User: A phenylalanine on a strand of the target, a META domain-containing protein, lies amid the site covered by a 66-residue minibinder. How do they meet?

Target: MLKMVTPSTEPTASVVDQLWLVDYIDGIGAIAAPQATFRVSGAGKAGGSGPCNTYFATAKLDGQTIAIRDIGSTYKACAPEVMAEEKALFDALAKAASYRVDAGKLIIVDKDGREILRFSAAS

Starting binder: DEELKRRFAENVRWMLEEEGYEVLSMEVELIRTSEGNFFLFRVRVRREGEPPVNLELLFRNLDAEQ

Backbone model:
């Protein structure tokens, strides 16, 4: 059996307690100037700054699975394109099923294996 | 509803503590509207070296929108 193991031996950032910048959202595409953030704690909490509103959620991580629930946010209105990006972010978070870290990026996929979010570590 | 309030209260507490606040008290009210479900939080918080302040925070529950 040939297994293509690319040497992705770069130090993987811990997913937990790392601040992540959102650089791709399903339905929007690549984000040229990432500013929205995401963090998950070891105590099952997640949240950050969306494109417009601050948000939080409950997150369960078990092995490579991730489930994000109880998403709540502040209720500020921004420009329509910003609100569309924020909705896409929250919709993608609600669909999260599993994750992986690849070349220093956090990648979240849905239950069908489609990549729906991509994050870069914030220094 | 009581379980949902508790989970949101835990999340809001976490958010406030990440911003450097100590939460002294917290009350939550669930408000159901045709535009969605909201949580109104009345919290009393303190940041080190400052007197306590009262806040009212309104949050939308996005999981209830299907």
């Amino acid at each position: 059996m040939l297994k293509m193991v690319t040497p992705s031996t770069e130090p993987t950032a811990s997913v937990v307690d790392q601040l992540w910048l959102v650089d791709y959202i399903d339905g929007i595409g690549a984000i040229a100037a990432p500013q929205a953030t995401f963090r998950v704690s070891g105590a099952g909490k997640a949240g950050g700054s969306g494109p417009c509103n601050t948000y939080f959620a409950t997150a369960k991580l078990d092995g490579q699975t991730i489930a994000i629930r109880d998403i709540g946010s502040t209720y500020k209105a921004c420009a329509p394109e910003v609100m569309a990006e924020e909705k896409a972010l929250f919709d993608a978070l609600a669909k999260a099923a599993s994750y992986r870290v690849d070349a220093g990026k956090l990648i979240i996929v849905d239950k069908d294996g489609r990549e729906i979010l991509r994050f870069s570590a914030a220094s | 509803d009581e379980e949902l309030k508790r989970r949101f209260a835990e999340n809001v507490r976490w958010m406030l503590e990440e911003e450097g606040y100590e939460v002294l008290s917290m009350e939550v009210e669930l408000i159901r509207t045709s535009e969605g479900n909201f949580f109104l939080f009345r919290v009393r918080v303190r940041r080190e070296g400052e007197p306590p302040v009262n806040l009212e925070l309104l949050f939308r529950n996005l999981d209830a929108e299907q």

Expert: That is target Phe56, surrounded by binder Phe8, Asn11 and Val12 from the first helix and Phe59 from the third strand. Binder Arg60 and Leu62 form backbone hydrogen bonds with target Ser73 and Ile71. All structures and outcomes here are computed; no binder has been made or assayed.

User: In the first round, is binding lost with the binder mutations Phe59 to Glu and Asp63 to Arg?

Expert: Yes, predicted binding declines. Originally, Phe59 rests against target Phe56, Ser73 and Thr74, while loop residue Asp63 hydrogen-bonds to the target backbone at Asp70 and Ile71. The variant cannot be placed reliably. Burying a charge beside target Phe56 is plausibly costly, though neither mutation is isolated.

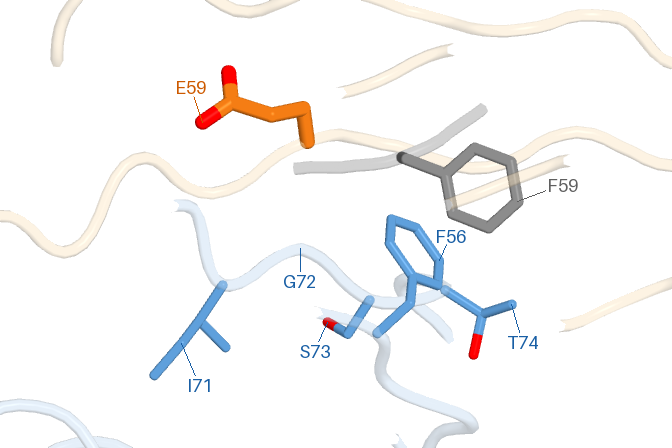
Phe59 to Glu near target Phe56, Ser73 and Thr74, with the old side chain gray, the new orange and target residues blue. Throughout, dashed lines are the polar contacts of just the one model drawn; a bond that most other predictions lack is treated as absent in the text.

User: Do Leu4 to Asn, Phe8 to Ile and Asn61 to Pro make a tighter or looser binder?

Expert: Looser, by prediction, with no dependable bound arrangement. Leu4 and Asn61 only graze the target, whereas Phe8 meets its Phe56, Asp70 and Gly72. Losing that ring could matter, as could proline distorting the third strand.

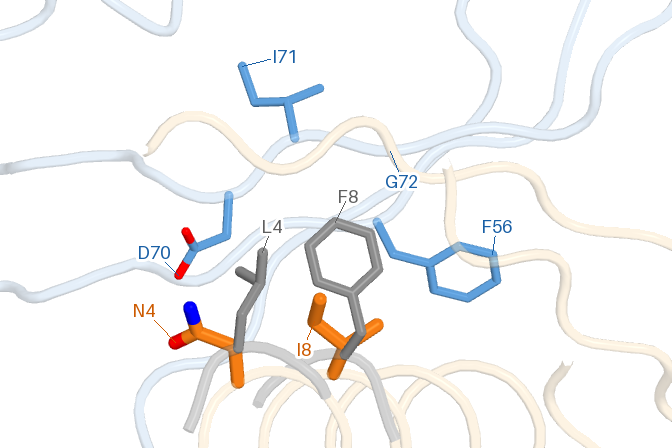
Phe8 to Ile and Leu4 to Asn near target Phe56, Asp70 and Gly72.

User: Does Glu10 to Trp do anything to binding?

Expert: Yes, it weakens predicted binding and leaves the docking uncertain. Helical Glu10 forms a salt bridge with target Lys45. Tryptophan cannot, and its bulk may fit poorly there.

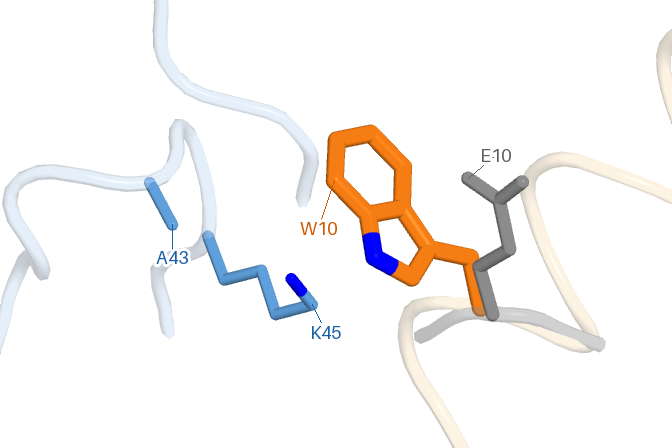
Glu10 to Trp near target Ala43 and Lys45.

User: With Phe8 to Pro, Leu58 to Asp and Phe59 to His, does the binder hold on differently?

Expert: Yes, it is expected to lose hold, and no clear complex emerges. Two rings that meet target Phe56 change together. Proline may also disrupt the helix, and aspartate at the lightly contacting position 58 may unsettle the strand.

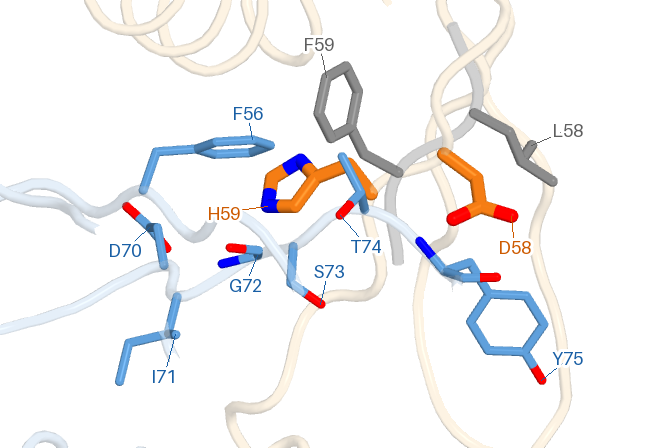
Phe59 to His and Leu58 to Asp near target Phe56, Ser73 and Tyr75.

User: Would Met26 to Leu compromise the hold?

Expert: Unlikely; the predicted hold stays about the same. Neither hydrophobic side chain at this first-strand position consistently reaches the target. The mutation is not kept.

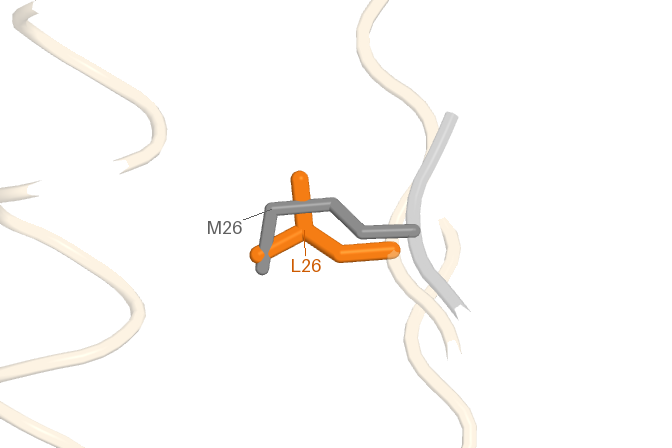
Met26 to Leu, with no target residue close enough to draw.

User: Do Glu10 to Ala, Glu56 to Thr and Asp63 to Asn raise, lower or preserve binding?

Expert: They roughly preserve predicted binding and are not kept. Ala10 gives up the salt bridge to target Lys45, and binder Asn11 now touches that lysine without a hydrogen bond. Asn63 meets target Ile71 without the former hydrogen bonds, and binder position 56 stays outside the interface. The bridge seems dispensable, suggesting that bulk is tryptophan's problem at position 10.

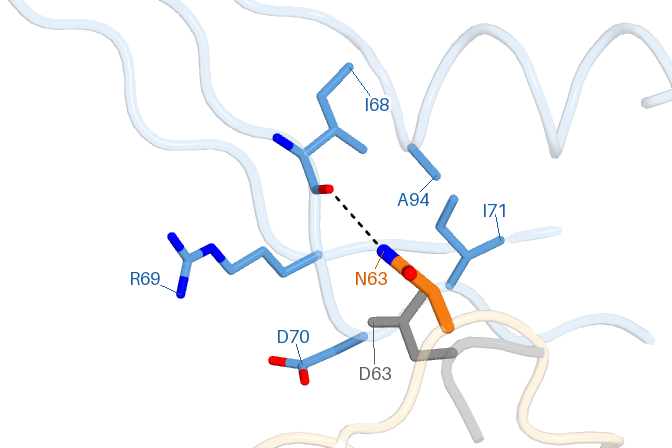
Asp63 to Asn near target Arg69, Asp70 and Ile71.

User: Is binding lost with Trp14 to Val and Asp63 to Phe?

Expert: Yes, computed binding declines, and the new contacts are unresolved. Helical Trp14 covers target Lys45, Ala46 and Gly47, a patch valine is probably too small to span. Phe63 also lacks aspartate's hydrogen-bonding side chain, so either could contribute.

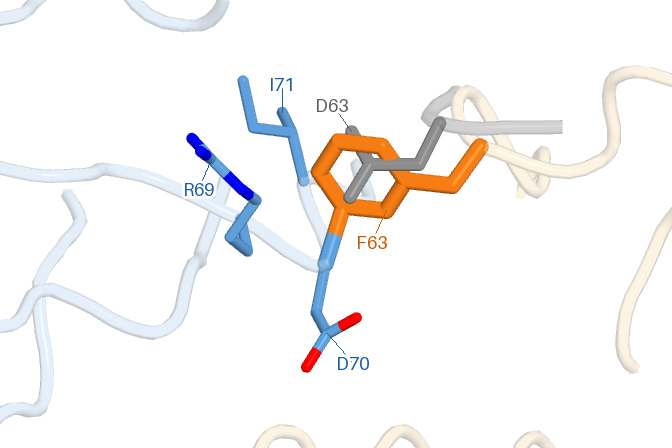
Asp63 to Phe near target Arg69, Asp70 and Ile71.

User: Relative to the best design so far, is the variant with Phe8 to Glu, Glu35 to Gln and Asn61 to Gln tighter or looser?

Expert: Looser in the predictions, without a trustworthy placement. Glu35 and Asn61 merely brush target Tyr75 and Ile71. Glu8 would trade aromatic contact with target Phe56 for a negative charge near target Asp70, a likely mismatch.

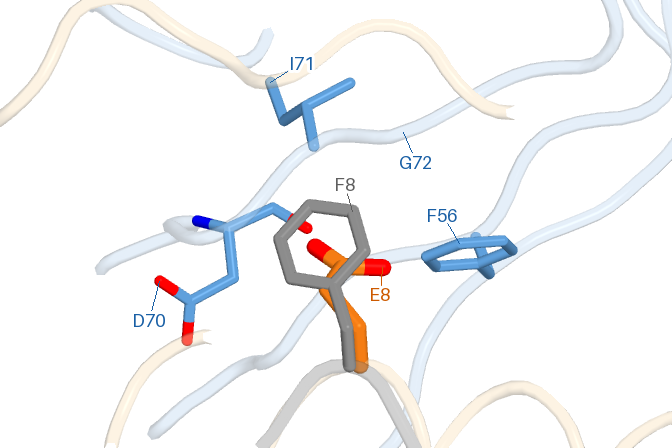
Phe8 to Glu, overlaid on the earlier design's pose, near target Phe56 and Asp70.

User: Do Trp14 to His, Phe38 to Met and Asn61 to Thr affect binding at all?

Expert: Yes, they are predicted to weaken it, leaving the geometry unclear. Histidine offers less surface than Trp14 to the target strand around Ala46, and methionine removes the second-strand ring that meets target Tyr75. Reduced aromatic coverage is one possible cause.

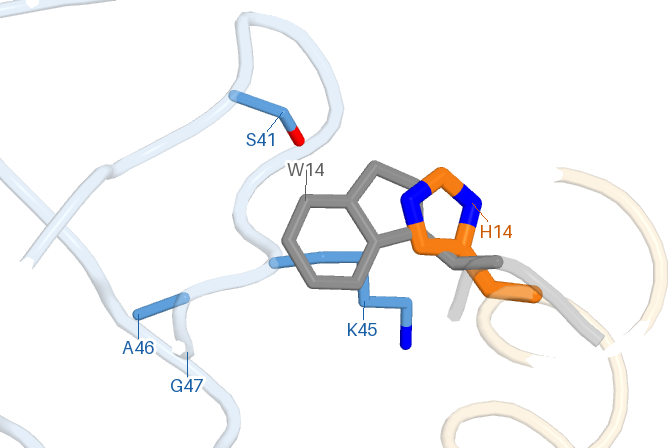
Trp14 to His near target Lys45, Ala46 and Gly47.

User: If we swap in Ile31 to Leu, Val43 to Leu and Asp63 to Glu, does the hold change?

Expert: Not really; the modelled hold is similar. Strand positions 31 and 43 make no lasting target contact. Glu63 still lies against target Arg69 and Asp70 but drops the hydrogen bonds, which again appear optional.

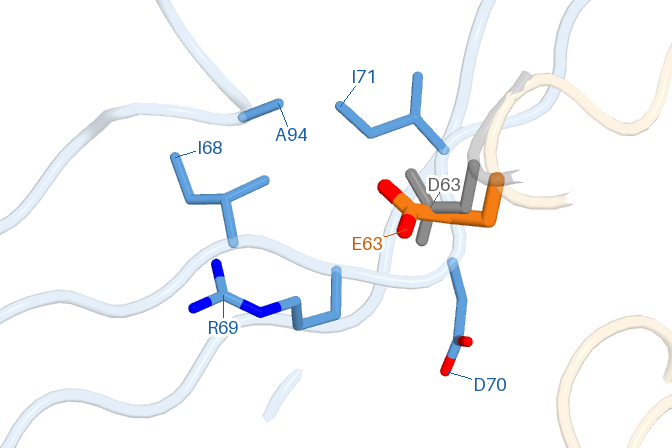
Asp63 to Glu near target Arg69, Asp70 and Ile71.

User: Would Glu10 to Gln, Arg60 to Trp and Asp63 to Glu compromise the hold?

Expert: Unlikely; it is predicted to stay about level. Gln10 loses the bridge to target Lys45, and Glu63 has no persistent contact. Trp60 retains arginine's contact with target Tyr75 and its bond to target Ser73, which uses only backbone atoms.

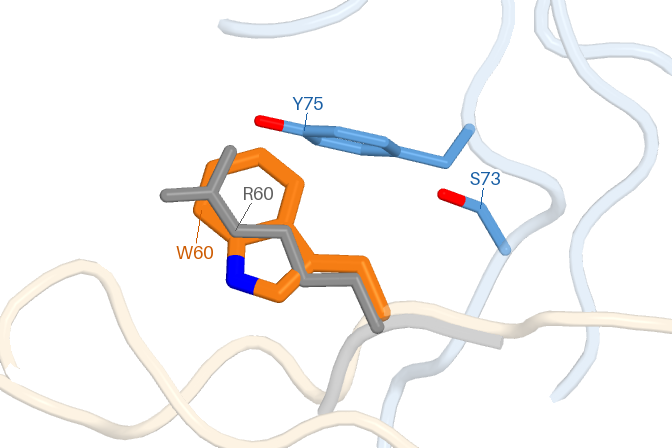
Arg60 to Trp near target Ser73 and Tyr75.

User: Do Arg7 to Trp, Phe59 to Met and Arg60 to Tyr raise, lower or preserve binding?

Expert: They lower predicted binding, so the start remains the best design so far. No reliable complex emerges. Helical Arg7's salt bridge to target Asp70 becomes impossible, and flexible methionine may be a poor substitute for the ring against target Phe56.

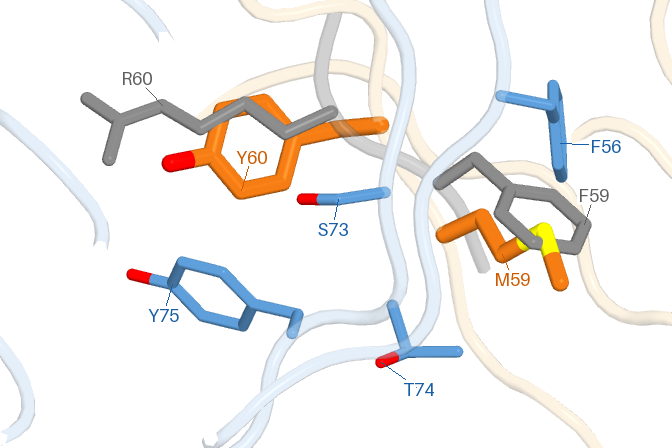
Phe59 to Met and Arg60 to Tyr near target Phe56, Ser73 and Tyr75.

User: Is binding lost with Arg60 to Lys and Leu62 to Ile?

Expert: No, a large gain is predicted, making this the best design so far. Both backbone bonds persist, and Lys60 still meets target Tyr75. In the loop, Ile62 keeps target Ile71 and Phe90 and adds Gly72. Its branching may suit that hydrophobic patch, but this small contact change hardly explains the gain, and neither mutation is isolated.

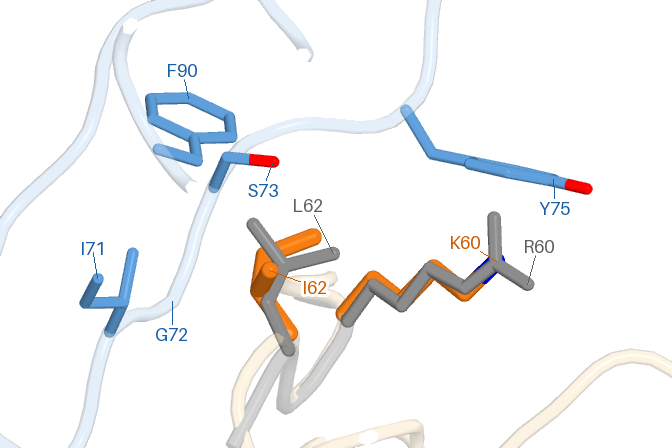
Leu62 to Ile and Arg60 to Lys near target Ile71, Gly72, Tyr75 and Phe90.

User: Against that design, do Glu10 to Pro, Asn61 to Val and Ile62 to Glu bind tighter or looser?

Expert: Far looser, as modelled. Glu62 keeps the backbone bond but loses the packing against target Ile71 and Phe90, which probably suit a charge poorly. Pro10 loses the salt bridge and may bend the helix, where Arg7 and Phe8 also shed contacts. Val61 only skims the target.

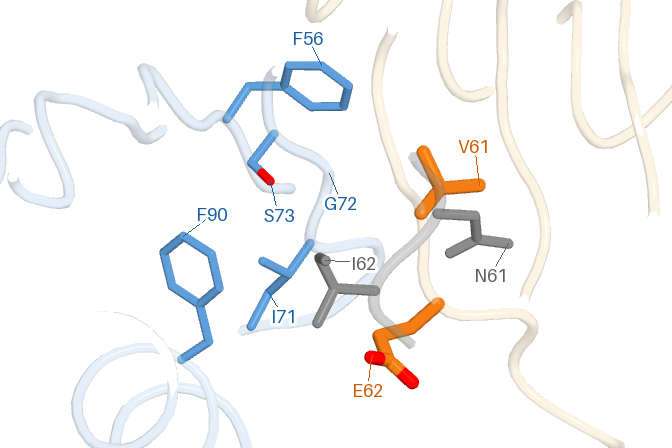
Ile62 to Glu and Asn61 to Val near target Ile71, Gly72 and Phe90.

User: Do Asn11 to Gln, Glu18 to Trp and Phe59 to Asn do anything to binding?

Expert: Yes, predicted binding weakens greatly, with no settled placement. Beforehand, Asn11 hydrogen-bonds to target Thr58, Glu18 pairs with target Arg39, and Phe59 covers target Phe56. Altered reach, lost charge and a missing ring could each contribute.

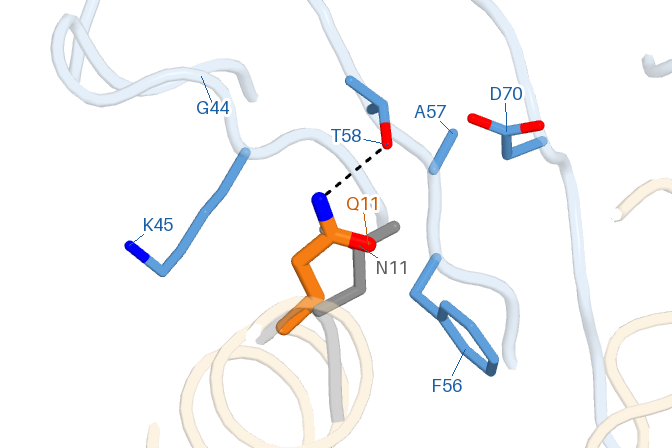
Asn11 to Gln near target Lys45, Phe56 and Thr58.

User: With Val12 to Met, does the binder hold on differently?

Expert: Yes, it is predicted to hold far better, and the mutation carries forward. Both helix residues touch target Phe56, but the longer methionine may fill the space more fully. Binder Phe41 now reaches that ring too, Phe8 shifts from target Gly72 to Ile71, and Asn11 bonds to target Asp70's backbone.

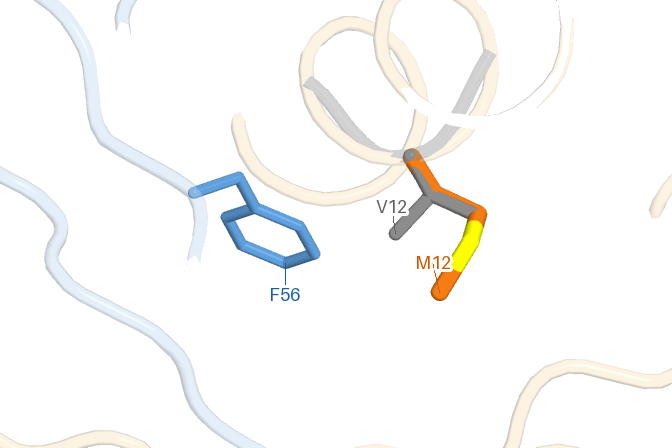
Val12 to Met beside target Phe56.

User: Would Leu24 to Tyr, Ile62 to Leu and Ala64 to Pro compromise the hold?

Expert: Unlikely; the predicted hold tightens, and all three are kept. Restored Leu62 meets target Ile71 and Phe90 as isoleucine does, while positions 24 and 64 stay off the interface. Binder Gln66 gains a hydrogen bond to target Asp70 as Arg7 loses its packing there. Proline might stiffen the loop, but the cause is unresolved.

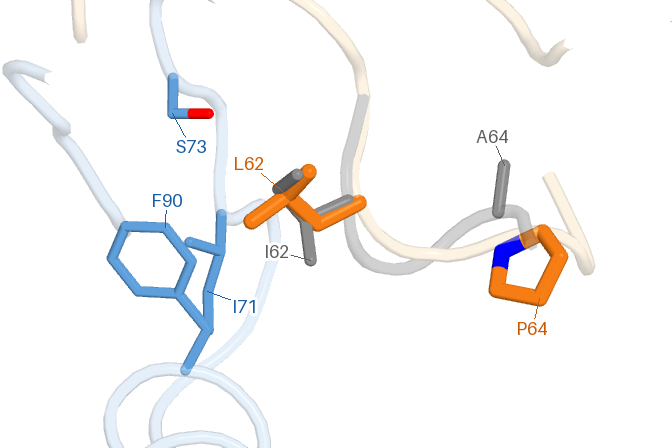
Ile62 to Leu and Ala64 to Pro near target Ile71, Ser73 and Phe90.

User: Do Glu19 to Leu, Phe38 to His and Phe59 to Asp raise, lower or preserve binding?

Expert: They lower predicted binding sharply and are discarded. His38 loses target Tyr75, Asp59 only grazes target Ile71 and Gly72, and neither it nor binder Phe41 reaches target Phe56. Position 19 stays marginal near target Thr54. Smaller, polar residues probably cover the target's rings poorly.

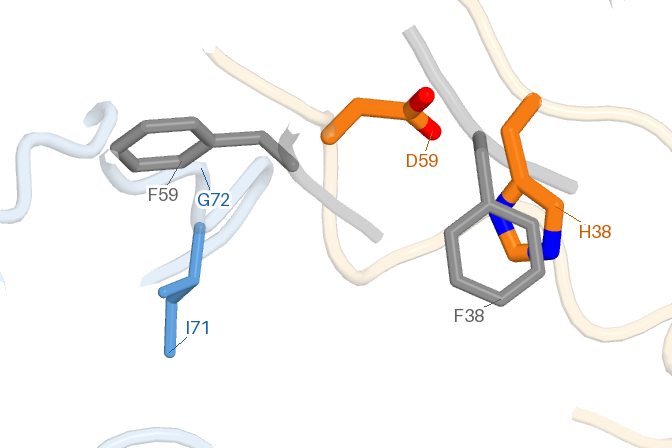
Phe59 to Asp and Phe38 to His, with the old binder overlaid on the new pose, near target Ile71 and Gly72.

User: Which design is best overall, and what does this target want?

Expert: The best carries Val12 to Met, Leu24 to Tyr, Arg60 to Lys and Ala64 to Pro, and is predicted to bind far better than the start.

Final binder: DEELKRRFAENMRWMLEEEGYEVYSMEVELIRTSEGNFFLFRVRVRREGEPPVNLELLFKNLDPEQ

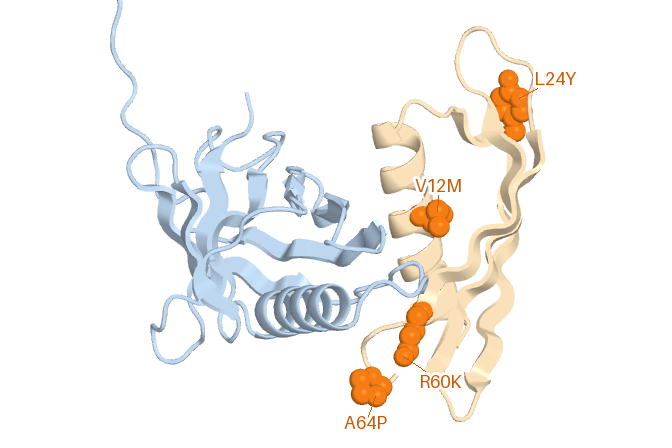
The final complex, with the target pale blue, the binder pale orange and side chains that differ from the start as orange spheres.

The predictions favor enclosing target Phe56 with hydrophobic side chains: binder Phe8, Met12, Met15, Phe41 and Phe59. Only Met12 has an individually demonstrated benefit in these rounds. They also favor broad rings at binder positions 14 and 38, leucine or isoleucine at 62 against target Ile71 and Phe90, and backbone bonds from 60 and 62 to the target loop. Binder Arg7, Asn11 and Glu18 supply polar contacts, while 10, 60 and 63 tolerate some substitutions.

They disfavor tryptophan at binder position 10 and, judging from combined mutations, replacing the rings at 8 or 59, a charge at 62, or proline within the first helix.